Client: What surface of the target does this nanobody cover?

Consultant: A largely hydrophobic helix face, with neighbouring strands and loops, on a 4-fold beta flower domain-containing protein from Chitinophagaceae. The structures and binding effects we discuss all come from computation, not measurement.

Client: The target sequence is: MTPILDQHGLTVAYLHLNIILNTEQDRVLGLVLGNCVYGATDSPVGKFFKDTFRNMRGEIVAELANTTSPLRPSNEPLILQQAWQKLTGVKNHLCTWIEEKKHWSGDEFASFLHYHEDAAVAV

The starting nanobody is: EVQLVESGGGLVQPGGSLTLSCAASGFTFSDYSLAWYRQAPGKKRELVAYITTEGSTLYMKSVKGRFTISRDNAKNSVYLQMNSLRAEDTAVYYCAAGRLVFEPDYWGQGTLVTVSS

Folding the sequences together gives this model.
């Protein structure tokens, strides 16, 4: 399991295999399928490759920590059930090309995944 | 060369039992999650059971409590114990292996299970 870090080096989530977990490691926030990132919605919100999460404009939103823990979620069966439910809800599997920009977007990771109450996030 | 070879399929009566086996070669078995998928004629292939490298399991709702996935890393093998079989369990069953969840890297050829009175 690997911490997902914001631009300030703060852990904002965890990556377990291709599952994005909250900071408590007890809830699935999203999936990485191929290079596409899925959050709260049924369509991609960005891409993940080279240990970097990018929005659809190619701006950096988060990156993996340099160290990976062999620890697994304490209730992995529940995490797998949530991931499977999210997979069955995915409707758009198109993973469009993006330009790799060198700068950070400044967006919060939760907003990038569409987890705040009424935010509209440009694609 | 990577191989996944399923065996143990056949004809069984409703309420019966069957054990599927899958022997793997050509990759480091302990680094891969294993799964059984099935596909009935005219239907989409669906995940039946899944087991992680650490032994955590997931089952589709209709088979939970009846089917058991297990793995033996010493034998490079994954198993599906199927109990209380029903006609709707009739399908070709596929073994699959992947490093990532629900994204198989490798597939077996399939073994047919027919549940019929």
């Amino acid at each position: 399991m690997t911490p997902i870090l914001d631009q300030h080096g703060l852990t904002v989530a965890y990556l377990h295999l291709n599952i994005i977990l909250n900071t408590e490691q007890d809830r699935v926030l999203g999936l990485v399928l191929g290079n596409c990132v899925y959050g709260a919605t049924d369509s991609p919100v960005g891409k993940f490759f080279k240990d970097t999460f990018r929005n659809m404009r190619g701006e950096i939103v988060a990156e993996l920590a340099n160290t990976t823990s062999p620890l697994r979620p304490s209730n992995e069966p529940l995490i797998l059930q949530q991931a499977w439910q999210k997979l069955t809800g995915v409707k758009n599997h198109l993973c469009t090309w993006i330009e790799e920009k060198k700068h950070w977007s400044g967006d919060e990771f939760a907003s990038f995944l569409h987890y705040h109450e009424d935010a509209a996030v440009a694609v | 060369e990577v191989q996944l070879v399923e065996s143990g399929g056949g004809l069984v009566q409703p309420g019966g039992s069957l054990t599927l086996s899958c022997a793997a070669s050509g990759f480091t078995f302990s680094d891969y999650s294993l799964a059984w998928y099935r596909q009935a004629p005219g239907k989409k292939r669906e995940l039946v059971a899944y087991i992680t490298t650490e032994g955590s399991t997931l089952y589709m709702k209709s088979v939970k409590g009846r089917f058991t996935i297990s793995r033996d890393n010493a034998k490079n093998s994954v198993y599906l114990q199927m109990n209380s079989l029903r006609a709707e369990d009739t399908a070709v069953y596929y073994c699959a292996a992947g490093r990532l969840v629900f994204e198989p890297d490798y597939w077996g050829q399939g073994t047919l299970v027919t549940v019929s009175s």

Numbering runs sequentially along each chain. What does changing the binder's phenylalanine 102 to histidine do?

Consultant: It ranks lower than the reference, meaning the best design so far. Phe102, in CDR3, rests against the target's helix at Ala83, Trp84 and Leu87. Histidine gives no reliable pose, perhaps because it is too polar for that patch.

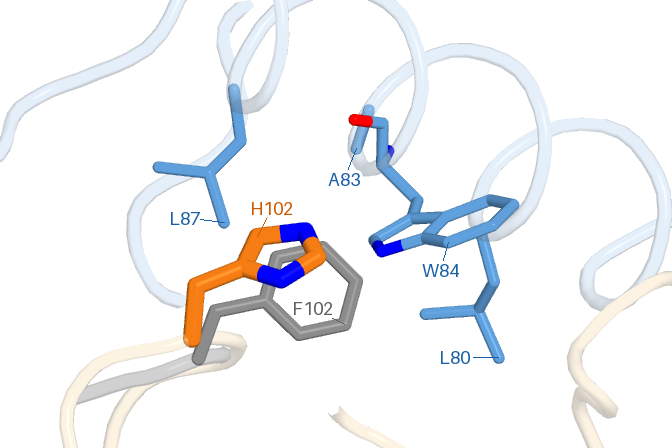
Phenylalanine 102 (gray) to histidine (orange), overlaid on the earlier pose, with target Leu80, Ala83, Trp84 and Leu87 in blue. Here and below, any dashes link polar atoms that lie close in one sampled model; some don't hold up in repeat predictions, and the text doesn't count them.

Client: And leucine 100 to glutamine?

Consultant: That ranks lower. This CDR3 leucine lies against the target's loop residue Asn18. With glutamine the binder's placement becomes uncertain, suggesting that a nonpolar side chain suits the spot.

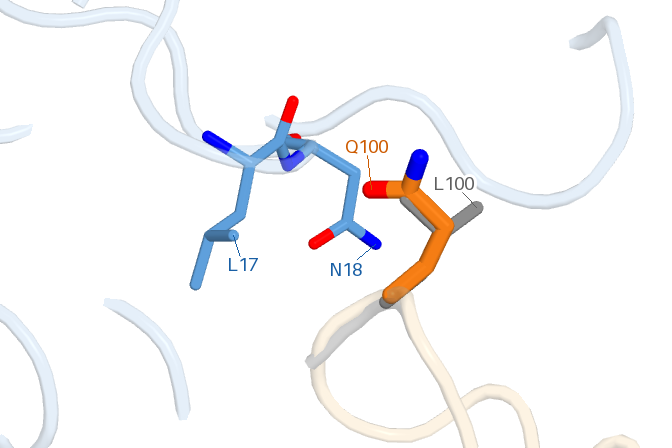
Leucine 100 to glutamine, beside target Leu17 and Asn18.

Client: What about phenylalanine 102 to methionine?

Consultant: It also ranks lower. Methionine is hydrophobic, yet no dependable pose emerges. The target's Trp84 and its neighbours may prefer a rigid, flat ring to a flexible chain.

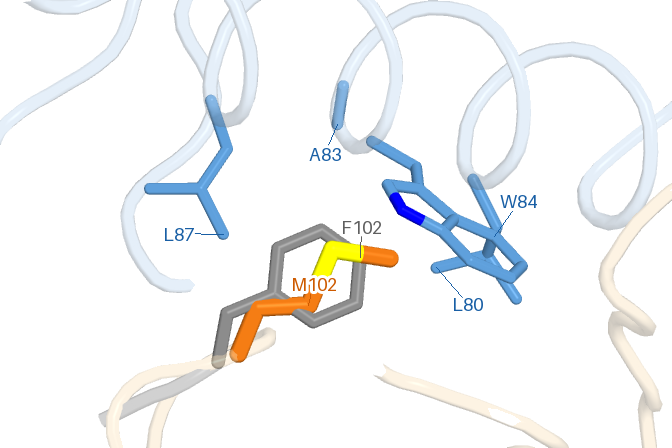
Phenylalanine 102 to methionine, with target Ala83, Trp84 and Leu87.

Client: Phenylalanine 102 to lysine?

Consultant: Lysine ranks lower, with no convincing placement. Taking the ring's place against the helix would probably mean partly burying a charge.

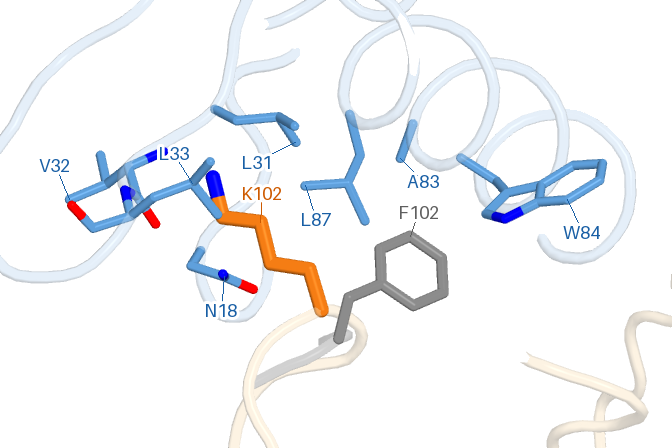
Phenylalanine 102 to lysine, overlaid on the earlier pose near target Ala83, Trp84 and Leu87.

Client: How does threonine 53 to glutamate fare in CDR2?

Consultant: It ranks about level, so threonine stays. A glancing contact with the target's Arg72 becomes a salt bridge, whose benefit may be offset by the cost of drawing both charges away from water.

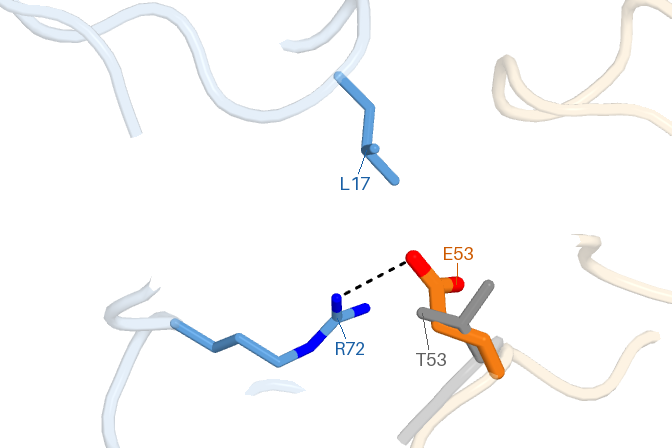
Threonine 53 to glutamate, with target Leu17 and Arg72.

Client: Suppose one step combines tyrosine 50 to serine and leucine 58 to phenylalanine.

Consultant: The pair ranks far lower. Both original CDR2 residues touch the target's Leu80, and Leu58 also meets Gln81 and Trp84. The variant has no trustworthy pose. Serine could leave a gap or phenylalanine could crowd the helix, but their effects cannot be separated.

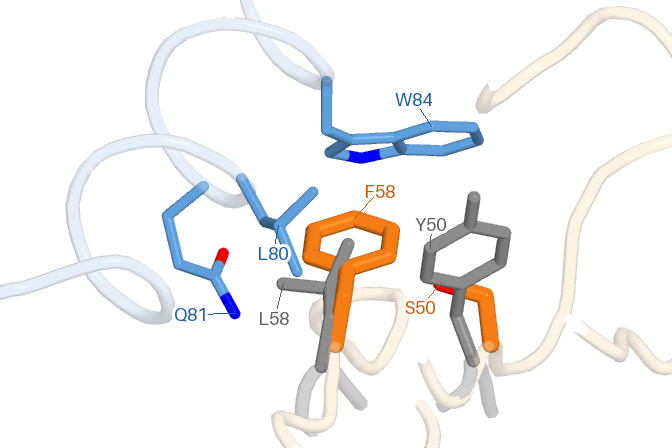
Tyrosine 50 to serine and leucine 58 to phenylalanine, with target Leu80, Gln81 and Trp84.

Client: And threonine 52 to serine?

Consultant: This ranks higher and becomes the reference. In CDR2, threonine presses against the target's Leu80, whereas serine only brushes Arg72, Glu76 and Leu80. Dropping a methyl group may let the loop settle, though the contacts alone don't explain the gain.

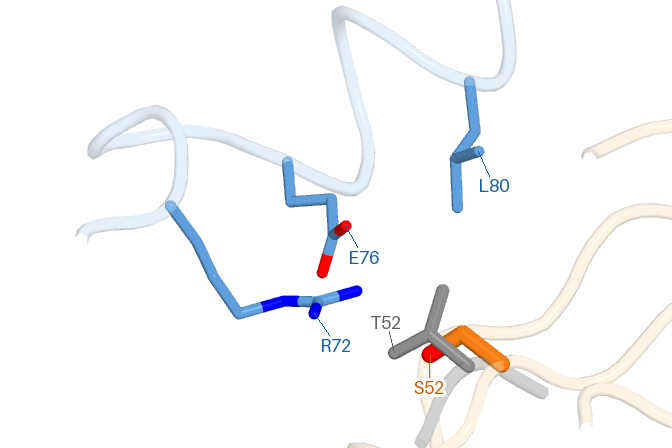
Threonine 52 to serine, with target Arg72, Glu76 and Leu80.

Client: With Ser52 carried forward, what about leucine 100 to glycine?

Consultant: That ranks far lower. Leu100 now covers the target's Leu17 as well as Asn18, and without it the pose is uncertain. Glycine removes the side chain and probably loosens CDR3.

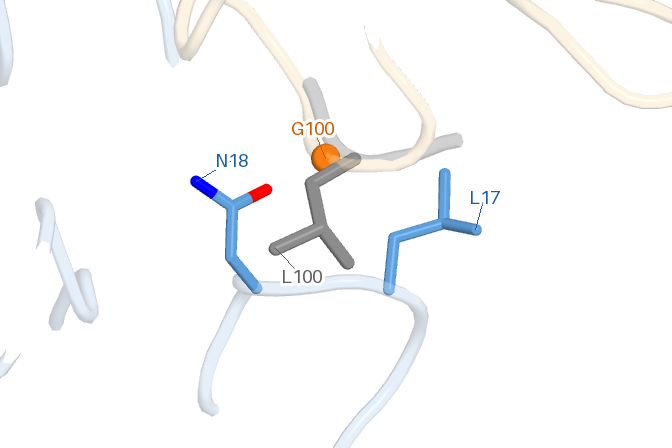
Leucine 100 to glycine, beside target Leu17 and Asn18.

Client: How does phenylalanine 102 to histidine do on this reference?

Consultant: It ranks far lower. Phenylalanine still meets the target's Ala83, Trp84 and Leu87, while histidine again yields no reliable arrangement. An aromatic ring alone seems insufficient.

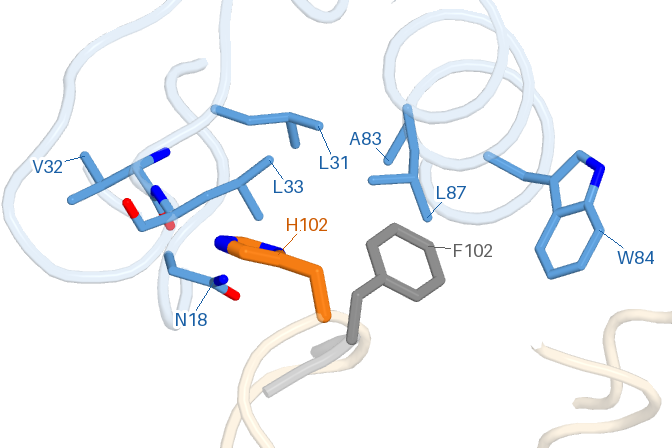
Phenylalanine 102 to histidine, overlaid on the earlier pose near target Leu33, Ala83, Trp84 and Leu87.

Client: Valine 101 to phenylalanine?

Consultant: The substitution ranks lower. This CDR3 position keeps its backbone hydrogen bond to the target's Asn18 and its contacts with Ile19 and Leu80, but trades Leu17 for Ala83 and Trp84. The binder's Phe102 loses those same two partners, so the adjacent rings appear to compete.

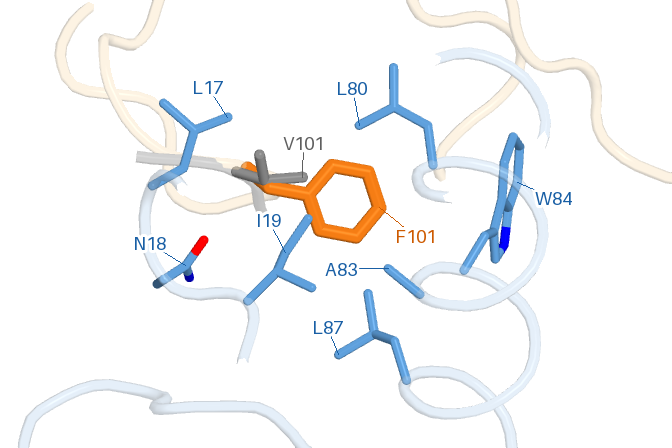
Valine 101 to phenylalanine, with target Asn18, Ile19, Leu80, Ala83 and Trp84.

Client: What happens with leucine 100 to serine?

Consultant: Serine ranks lower. It still touches the target's Asn18 but not Leu17, and the binder's Val101 loses contact with target Ile19. Leucine's bulk may therefore help seat its neighbour.

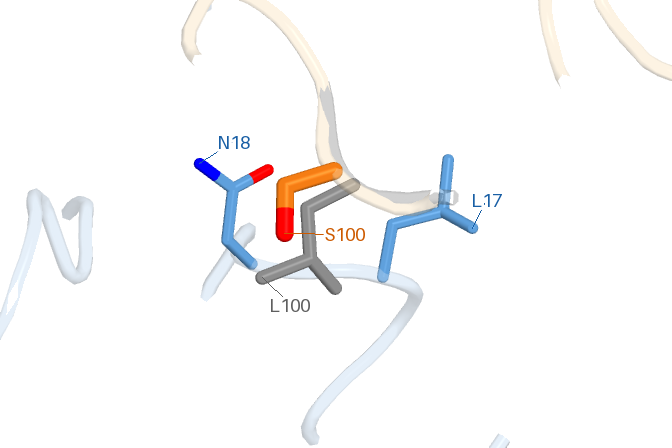
Leucine 100 to serine, beside target Leu17 and Asn18.

Client: And serine 56 to aspartate with phenylalanine 102 to isoleucine?

Consultant: Together they rank far lower. In the reference, CDR2's Ser56 lies against the target's Pro77, with Phe102 farther along the helix. The variant cannot be placed with confidence. Aspartate might repel the target's nearby Glu76, and isoleucine lacks the ring's broad face, so either could be responsible.

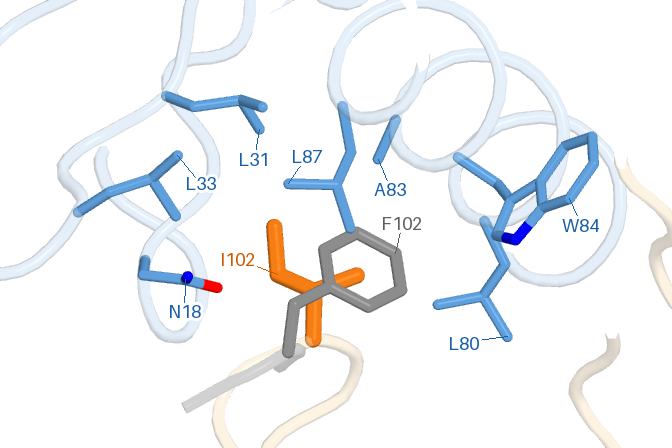
Phenylalanine 102 to isoleucine, with target Leu80, Ala83, Trp84 and Leu87.

Client: What about glutamate 54 to glycine with valine 101 to isoleucine?

Consultant: This step ranks far higher, and both substitutions join the reference. In CDR2, Glu54 leans on the target's Arg72, which glycine only grazes, and the binder's Ser52 gains a hydrogen bond to target Glu76. Ile101 keeps the backbone bond to Asn18 and the contact with Ile19, though not valine's contacts with Leu17 and Leu80. Glycine may let CDR2 bend more favourably, but this step cannot divide the credit.

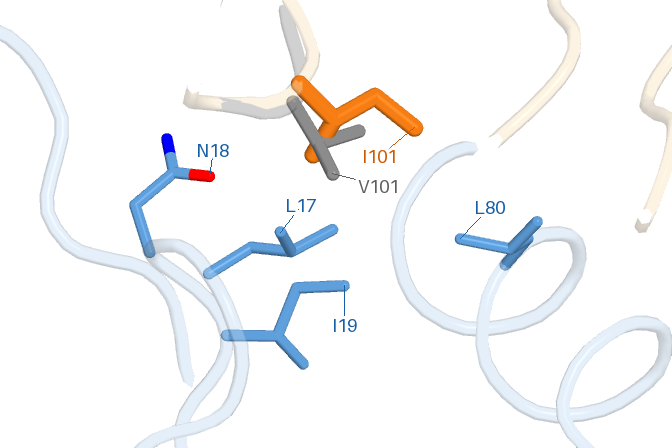
Valine 101 to isoleucine, with target Leu17, Asn18, Ile19 and Leu80.

Client: Serine 33 to glycine, in CDR1?

Consultant: It ranks higher and is carried forward. Neither residue touches the target consistently, but the binder's Ile101 now reaches target Leu17. The effect looks indirect, perhaps giving CDR3 room to shift.

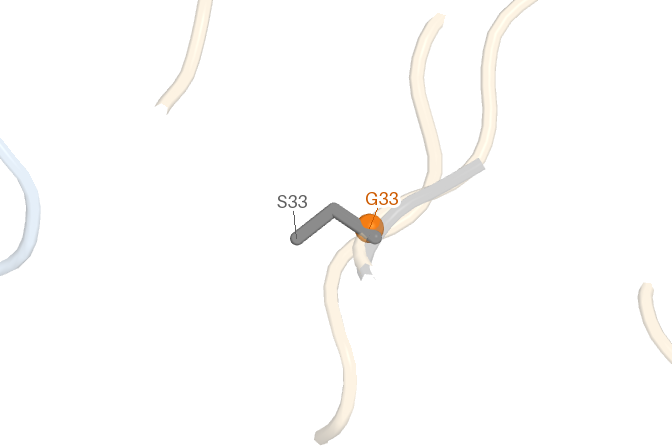
Serine 33 to glycine, with no target residue close enough to draw.

Client: How about glycine 54 to glutamate with arginine 99 to phenylalanine?

Consultant: That combination ranks far lower. Glu54 rests on the target's Arg72 again, while the binder's Thr53 loses the hydrogen bond it makes to that arginine in the reference. CDR3 position 99 only skims target Leu17 with either side chain, and Ile101 loses its contact there. Glutamate may disturb CDR2, but the phenylalanine could also contribute.

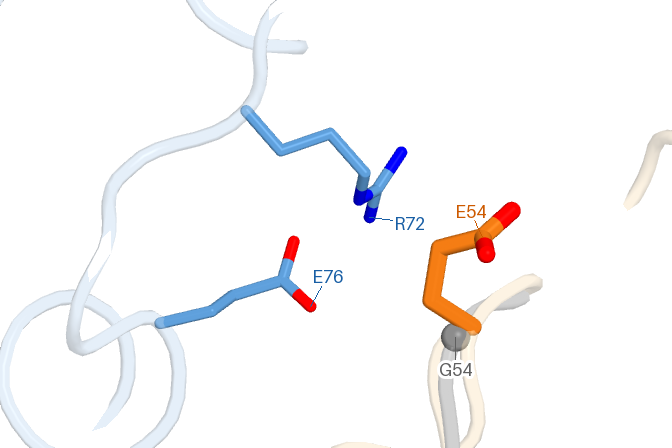
Glycine 54 to glutamate, with target Arg72 and Glu76.

Client: And tyrosine 50 to lysine?

Consultant: Lysine ranks far lower. Tyrosine's ring covers the target's Leu80, and the variant has no dependable pose. A flexible, charged chain is probably a poor partner for that leucine.

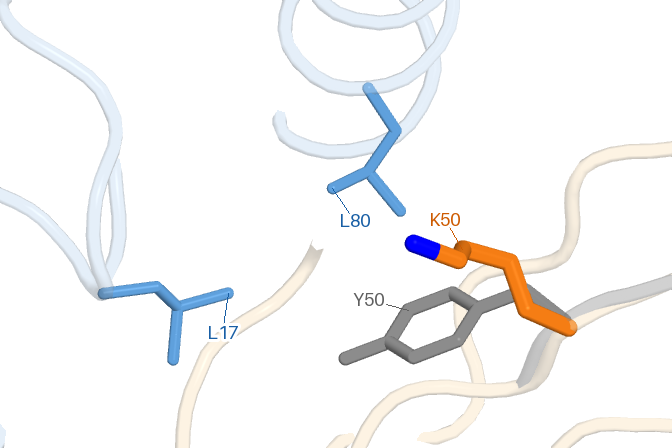
Tyrosine 50 to lysine, overlaid on the earlier pose near target Leu17 and Leu80.

Client: What does isoleucine 101 to valine do?

Consultant: Valine ranks lower, so isoleucine stays. The backbone bond to the target's Asn18 and the contact with Ile19 survive, but Leu17 is lost. This isolates a benefit of isoleucine in this reference, plausibly the reach of its extra carbon.

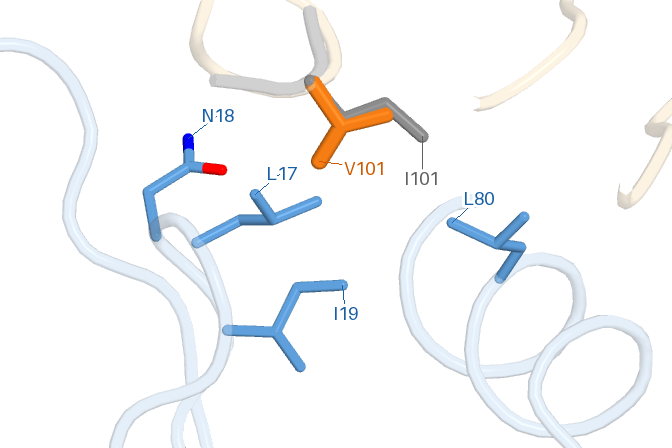
Isoleucine 101 to valine, with target Leu17, Asn18 and Ile19.

Client: Which design is best overall?

Consultant: The one combining serine 33 to glycine, threonine 52 to serine, glutamate 54 to glycine and valine 101 to isoleucine. It ranks far higher than the start, and its interface is predicted with confidence.

Its sequence is: EVQLVESGGGLVQPGGSLTLSCAASGFTFSDYGLAWYRQAPGKKRELVAYISTGGSTLYMKSVKGRFTISRDNAKNSVYLQMNSLRAEDTAVYYCAAGRLIFEPDYWGQGTLVTVSS

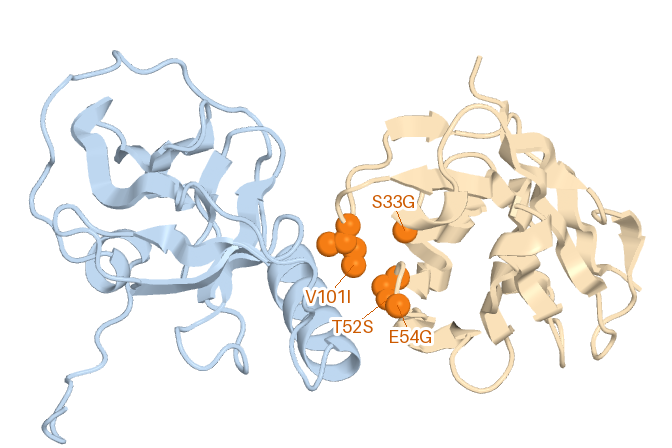
The final complex, with the target pale blue, the binder pale orange and the side chains that differ from the start as orange spheres.

Client: So what does this target want from a binder?

Consultant: The predictions favor hydrophobic cover for its helix: the binder's Phe102 on Ala83, Trp84 and Leu87, Tyr50 and Leu58 on Leu80, and framework Leu47 and Met60 on Trp84. Along the target's Leu17 to Ile19, they favor aliphatic side chains, Leu100 and Ile101, with a backbone hydrogen bond to Asn18. The binder's Glu103 also meets target Leu33 and the Gly34 backbone, although it and the framework contacts go untested.

In CDR2, small hydroxyl residues supply the modelled hydrogen bonds, Ser52 and Ser56 to the target's Glu76 and Thr53 to Arg72. Glycine is favored at binder position 33, and possibly at 54. The predictions argue against replacing Phe102, putting lysine at 50, making 100 small or polar, or adding a competing ring at 101.